Client: The target is the mitochondrial 10 kDa heat shock protein.

Target sequence: MQQLAFRKFLPLFDRVLVERFTAETVTKGGIMLPEKSQGKVLQATVVAVGPGSVNQKGHVLPVSVKVGEKVLLPEYGGTKVVLDDKDYFLFRDGDILGKYVE

Starting minibinder sequence: NFLVRFLRRLLRIIQRIAAIVMAPMYRVMQRMLRIRRQIDALENGPDPNSPATQRAIRRLERRSDRHWRRLSYLDRIDRFLEKMRNIVARLLQ

Structure prediction before any mutation:
Amino acid sequence: MQQLAFRKFLPLFDRVLVERFTAETVTKGGIMLPEKSQGKVLQATVVAVGPGSVNQKGHVLPVSVKVGEKVLLPEYGGTKVVLDDKDYFLFRDGDILGKYVE
Amino acid sequence: NFLVRFLRRLLRIIQRIAAIVMAPMYRVMQRMLRIRRQIDALENGPDPNSPATQRAIRRLERRSDRHWRRLSYLDRIDRFLEKMRNIVARLLQ
């Protein structure tokens, strides 16, 4: 089992646990929209990662993201995981659309 | 109402099948990791290029390939179930 930074939940295989950004509603001109009128926040921070997948040769292929990185999620999918009354989401590494660099 | 209950039942069935698939996937992966360690020990041992060592490595590789085919098949099923789960979940929104 790999060393993990998040000790309450250990993703299996190539799963990645993320925490979505807090919804922030911005209109053109800086006016906040009501939270009820918005879609899902697709940006998230990686909180825990699984050990990865195994290739044909039996080598571990680690997930493509690391704890602390910011990622872009698909519009739908993922599994909600509630830990200590906070919402987290579990995705496959391959379903994450990208990660923000810098 | 009736459609929502049907879709929720379908979602539960998909999730149950996905859970059933996870255990054999994990077991097969663990066997492949053990075989990899055995191959690494032979490759890093005293006589890695001897004919006997190479025969042992090839035997282990053939065993690992059988496990890989099993794991790949199970992974395709798991991916299909995930896609179906996502579709059903979207319909429930």

Consultant: Every structure here, and the effect of every replacement, comes from computational prediction rather than measurement.

Client: The first trial makes two replacements in the binder, R36→Q and R90→V. What happens?

Consultant: The result is a large predicted loss. In the binder's first helix, R36 hydrogen-bonds to the backbone of target K57 and rests against G58 and H59. In its second helix, R90 lies against target Y76. With both replaced, the binder has no reliable placement, and this trial alone cannot say which replacement is responsible.

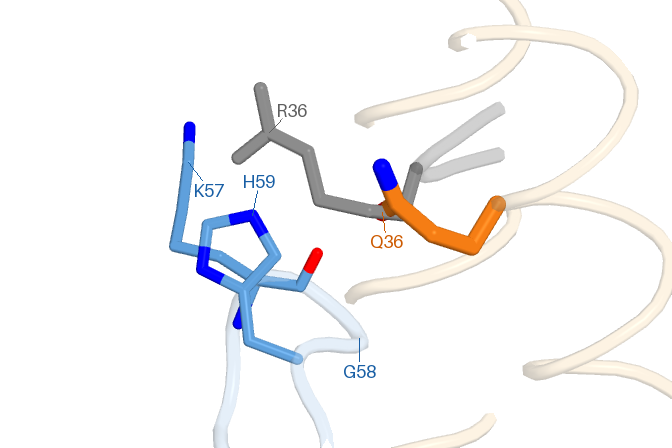
R36→Q near target K57, G58 and H59, with the old side chain gray, the new one orange and target residues blue. Throughout, dashed lines are the polar contacts of just the one model drawn; a bond that most other predictions lack is treated as absent in the text.

Client: What about R36→Q alone?

Consultant: It is predicted to diminish binding sharply, again leaving no dependable bound structure. Glutamine can donate hydrogen bonds, but it is shorter and uncharged, so it may be unable to hold the target's K57 backbone as arginine does.

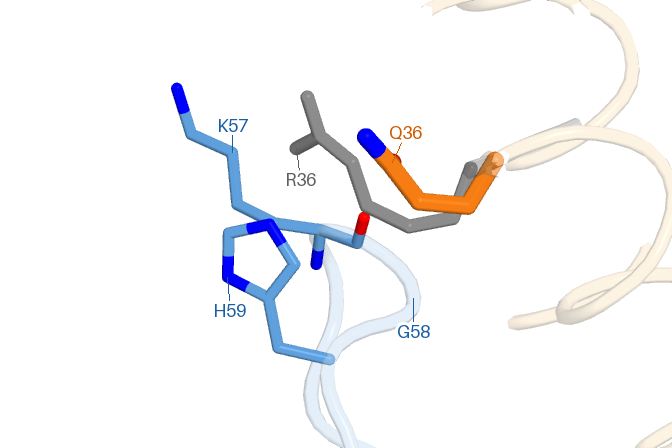
R36→Q beside target K57, G58 and H59.

Client: And Q93→F, at the binder's C-terminus?

Consultant: Predicted binding is essentially unchanged. Neither side chain keeps a lasting contact with the target, so the added ring apparently has nothing to settle against. The starting design remains the incumbent, the best so far.

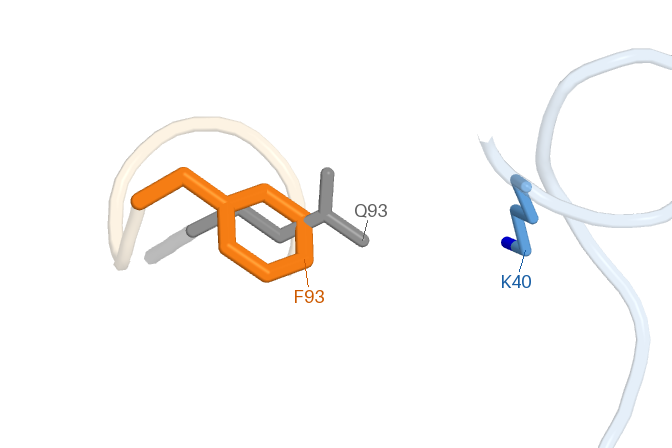
Q93→F, shown with target K40.

Client: What does N86→S do in the second helix?

Consultant: It makes no appreciable predicted difference. Asparagine grazes target G77, and serine only brushes Y76 and G77. Elsewhere, binder E82 loses both its salt bridge to target R92 and its proximity to the like-charged target D95, effects that may offset each other.

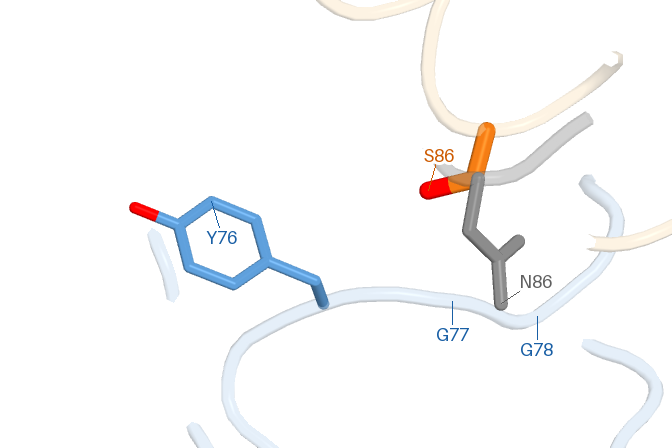
N86→S alongside target Y76, G77 and G78.

Client: How does D75→H fare?

Consultant: Its prediction comes out level with the incumbent's. Binder D75 forms a salt bridge with target R92, whereas histidine makes no consistent contact. That bridge seems dispensable, perhaps because binder D78 and E82 also pair with the same arginine.

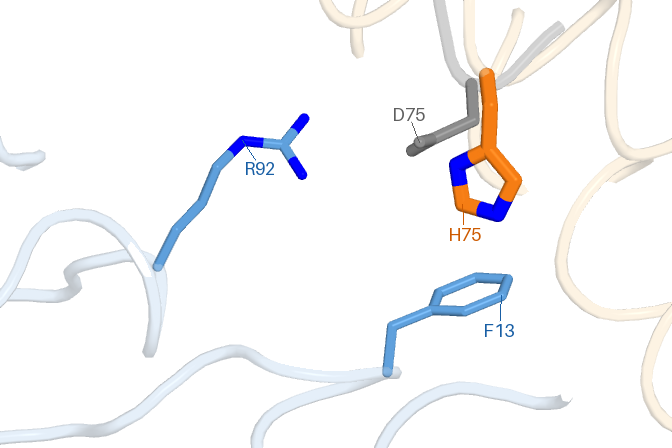
D75→H with target F13 and R92.

Client: Suppose L33→M is combined with R36→Q?

Consultant: That brings a large predicted loss. Binder L33 originally sits against target V54, but the variant's placement is too uncertain to describe new contacts. R36→Q does similar damage alone, so all we learn about methionine is that it fails to compensate.

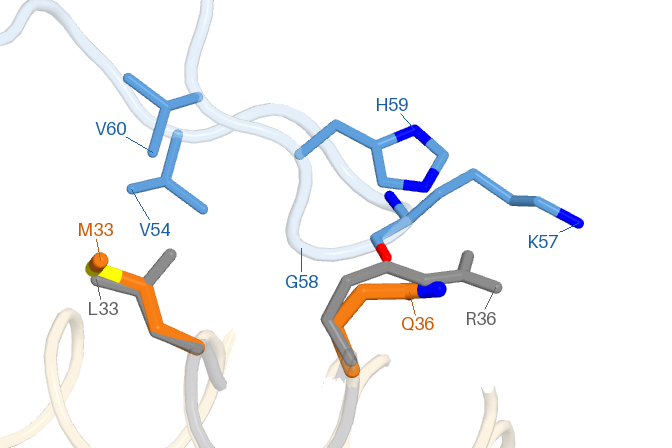
L33→M and R36→Q near target V54, K57, G58 and H59.

Client: How about E82→S with R90→M?

Consultant: Predicted binding holds steady. Serine gives up the salt bridge to target R92 but also removes a negative charge near target D95, which it only skims. Methionine lies against target Y76 as arginine does, suggesting that this contact needs no charge, and binder Q93 gains a hydrogen bond to the same tyrosine. These changes may balance out.

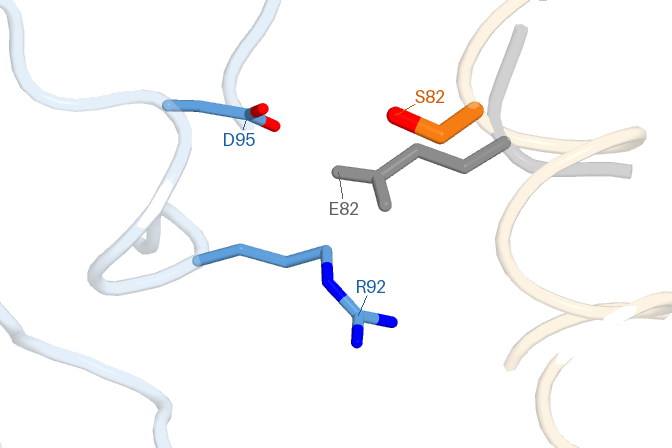
E82→S near target R92 and D95.

Client: What follows from W68→T?

Consultant: This replacement is predicted to diminish binding greatly. In the binder's second helix, W68 lies against target N55 and Q56, and with threonine no convincing complex emerges. A broad, flat ring can cover even polar residues, and a small branched side chain probably leaves that surface unsupported.

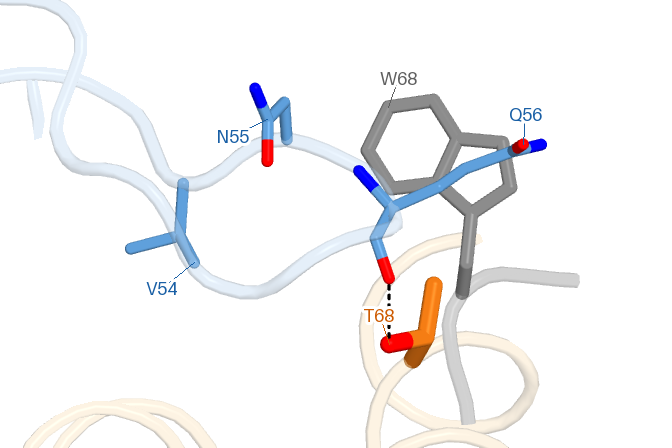
W68→T beside target V54, N55 and Q56.

Client: And D75→Q together with N86→L?

Consultant: There is neither a predicted gain nor a loss. Position 75 again gives up its bridge to target R92, while L86 sits more firmly against target G77 than asparagine does. The closer fit brings no evident net benefit, and the starting design is still the incumbent.

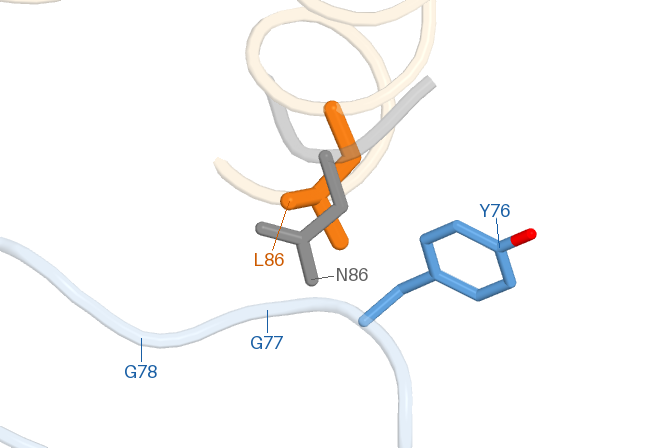
N86→L near target Y76, G77 and G78.

Client: What about M29→Y, in the first helix?

Consultant: It is predicted to boost binding, and this design becomes the incumbent. Tyrosine keeps methionine's contacts with target F13 and V54 and adds a hydrogen bond to the backbone of target G52, although binder L33 loses its packing against V54. A rigid ring with a polar tip plausibly suits a hydrophobic patch bordered by exposed backbone.

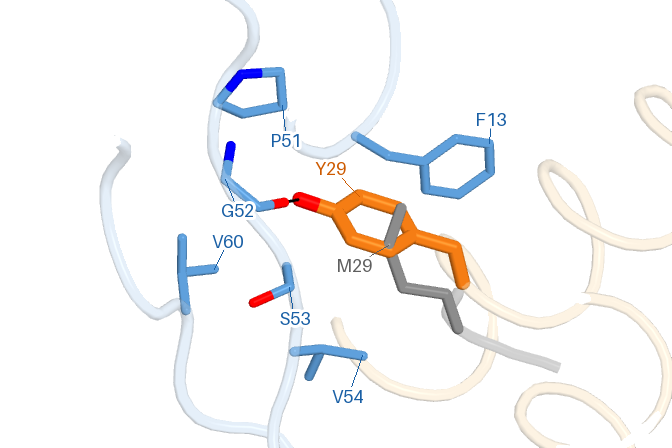
M29→Y among target F13, G52, V54 and V60.

Client: With Y29 carried forward, what do S64→M and W68→F do?

Consultant: Together they give a predicted gain, and both enter the incumbent. Serine only grazes target Q56, whereas the longer methionine reaches K57 and G58. Phenylalanine preserves tryptophan's contacts with target N55 and Q56, so a single ring appears sufficient there. The extra packing at position 64 may explain the improvement, but this trial does not separate the two replacements.

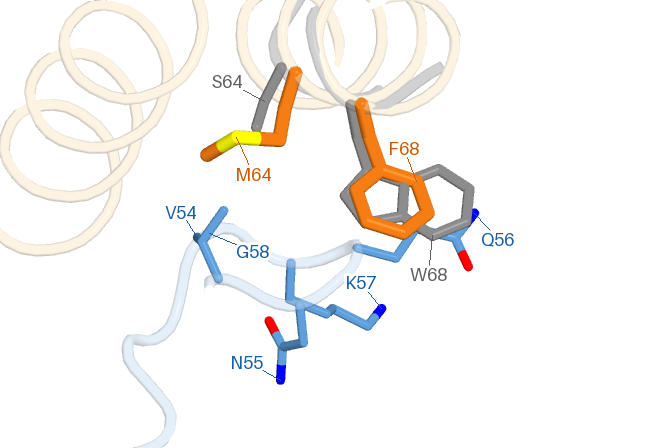
S64→M and W68→F along target N55, Q56, K57 and G58.

Client: What happens with Y29→L?

Consultant: A predicted loss follows, so tyrosine stays. Leucine still meets target F13 and V54, but its side chain cannot hydrogen-bond to the G52 backbone, and binder M32 loses its contact with V54. Since tyrosine outperforms both methionine and leucine, this site seems to reward more than hydrophobicity, whether through the ring, the hydroxyl or both.

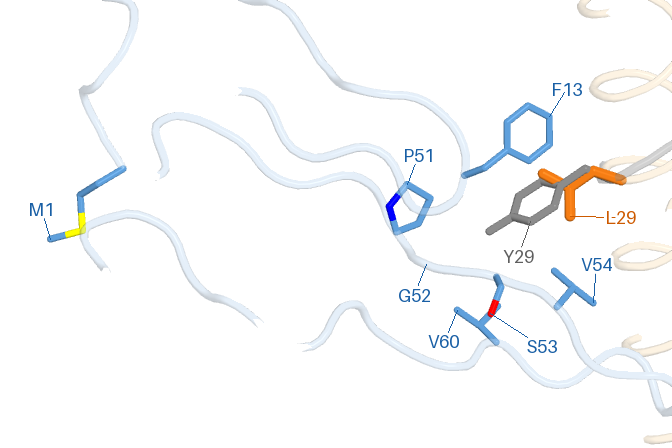
Y29→L among target F13, G52, V54 and V60.

Client: And I17→R in the first helix with L71→F in the second?

Consultant: The pair leaves predicted binding about where it is, and neither replacement is kept. Binder position 17 has no persistent target contact with either side chain. L71 just reaches target V54, while phenylalanine rests against both F13 and V54. The contacts do not explain why that fuller packing yields no net gain.

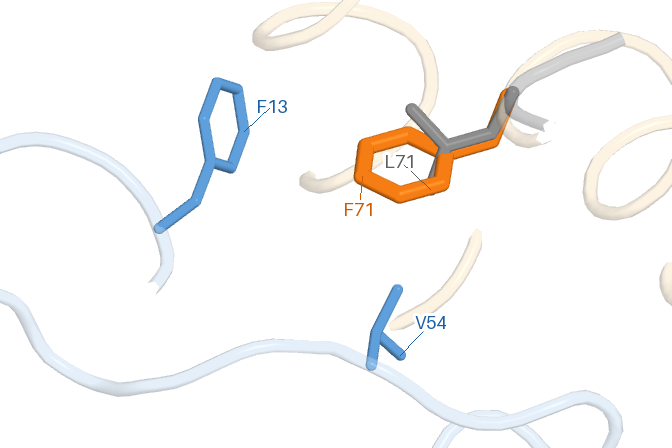
L71→F beside target F13 and V54.

Client: What if L71→F is paired with P24→A?

Consultant: This combination is predicted to boost binding, and both replacements join the incumbent. F71 again lies against target F13 and V54, while neither residue at binder position 24 holds a target contact. Binder Y29 trades its hydrogen bond to target G52 for packing against V60, and binder R79 gains a salt bridge to target D95.

Proline tends to disrupt helices, so alanine may regularize the binder's first helix and help the interface settle. Alternatively, I17→R may mask a benefit of F71 in the previous trial. Neither P24→A nor L71→F appears alone, so the credit belongs to the pair.

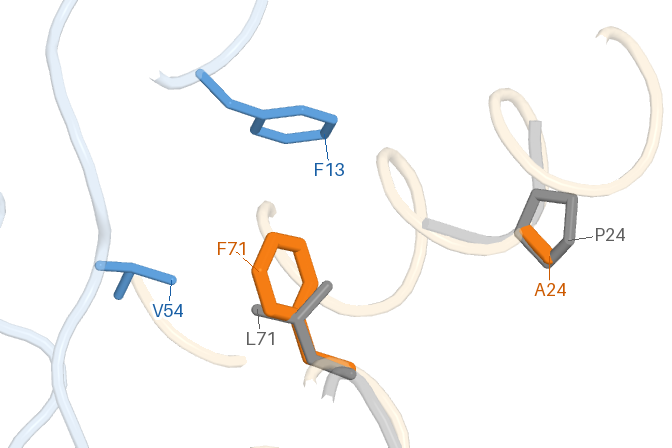
L71→F and P24→A, shown with target F13 and V54.

Client: How do F68→M and F71→L fare together?

Consultant: They are predicted to diminish binding, and the incumbent keeps both rings. Methionine retains the contact with target Q56 but loses N55, while leucine leaves target F13 and only brushes V54. Binder Y29 also loses its packing against target V60, and binder D65 its hydrogen bond to Q56. The rings probably cover this surface more fully, though their shares of the effect are unknown.

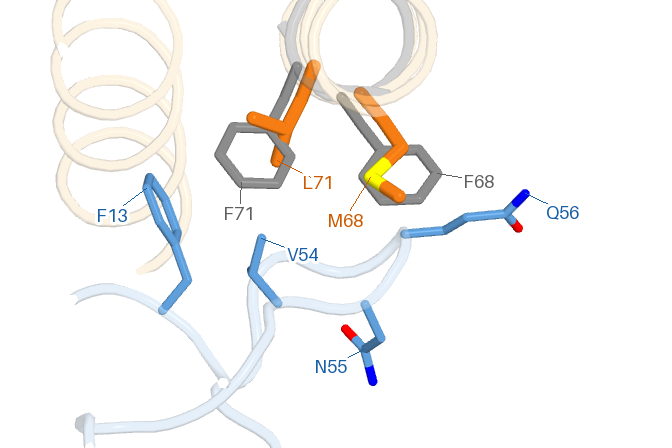
F68→M and F71→L near target F13, V54, N55 and Q56.

Client: What comes of M64→Q with D78→Q?

Consultant: The prediction is much the same, so the incumbent stands. Q64 keeps methionine's contact with target K57 and hydrogen-bonds to its backbone, but no longer covers G58. Q78 gives up the salt bridges to target R15 and R92, touching them only lightly. Binder E82 gains a bridge to R15, which may compensate.

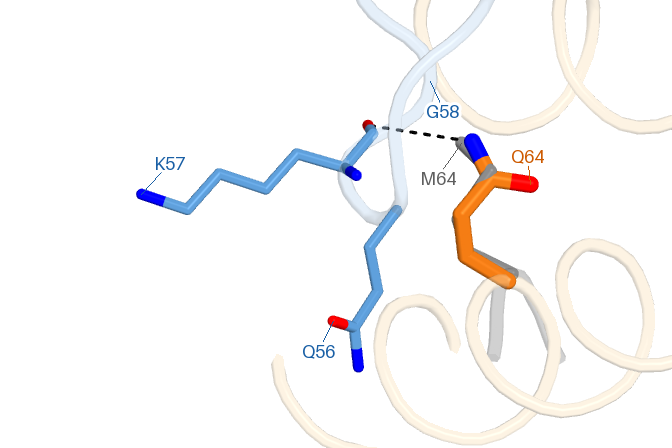
M64→Q beside target Q56, K57 and G58.

Client: And M64→Q with E82→F?

Consultant: Here there is a predicted loss, and neither replacement is kept. Q64 makes the same contacts as in the previous trial. Phenylalanine trades the bridge to target R92 for packing against G77 and G78, and binder Y29 loses its contact with target V60. Suspicion falls on E82→F, although it is not isolated. Serine also breaks that bridge in an earlier, neutral pair, so the bulky ring may matter more than the missing charge.

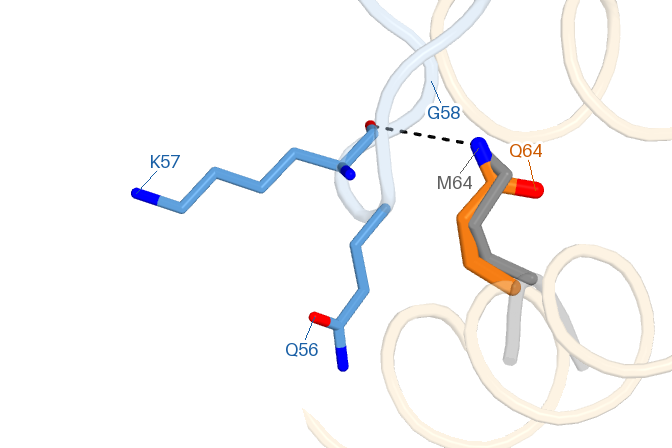
M64→Q with target Q56, K57 and G58.

Client: Which design is best overall?

Consultant: It is the incumbent carrying P24→A, M29→Y, S64→M, W68→F and L71→F. It shows a large predicted gain over the start, and its interface is modelled with confidence.

Final sequence: NFLVRFLRRLLRIIQRIAAIVMAAMYRVYQRMLRIRRQIDALENGPDPNSPATQRAIRRLERRMDRHFRRFSYLDRIDRFLEKMRNIVARLLQ

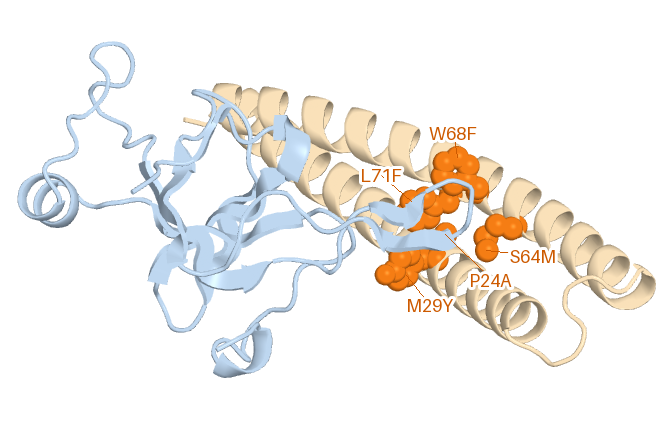
The whole final complex, with the target pale blue, the binder pale orange and the side chains that differ from the start as orange spheres.

Client: What does this target want from a binder?

Consultant: The predictions favor hydrophobic and aromatic cover for target L12, F13, V54 and V60. Binder M22, M25, Y26, Y29, M32 and F71 supply it, with tyrosine preferred at 29 and phenylalanine at 71 favored in the company of alanine at 24. Along target N55 to H59, they favor arginine at binder position 36 to hold the backbone, an aromatic ring at 68 and probably a long side chain at 64.

The charged region looks more forgiving. Binder D75, D78 and E82 pair with target R92, the first two also with R15, and each acid is absent from some variant with no predicted loss. The changes tried at 86 and 93, and methionine at 90, come with little net effect.

Above all, the predictions argue against glutamine at 36 and threonine at 68. They also disfavor leucine at 29, removing the rings at 68 and 71 together and, less certainly, phenylalanine at 82.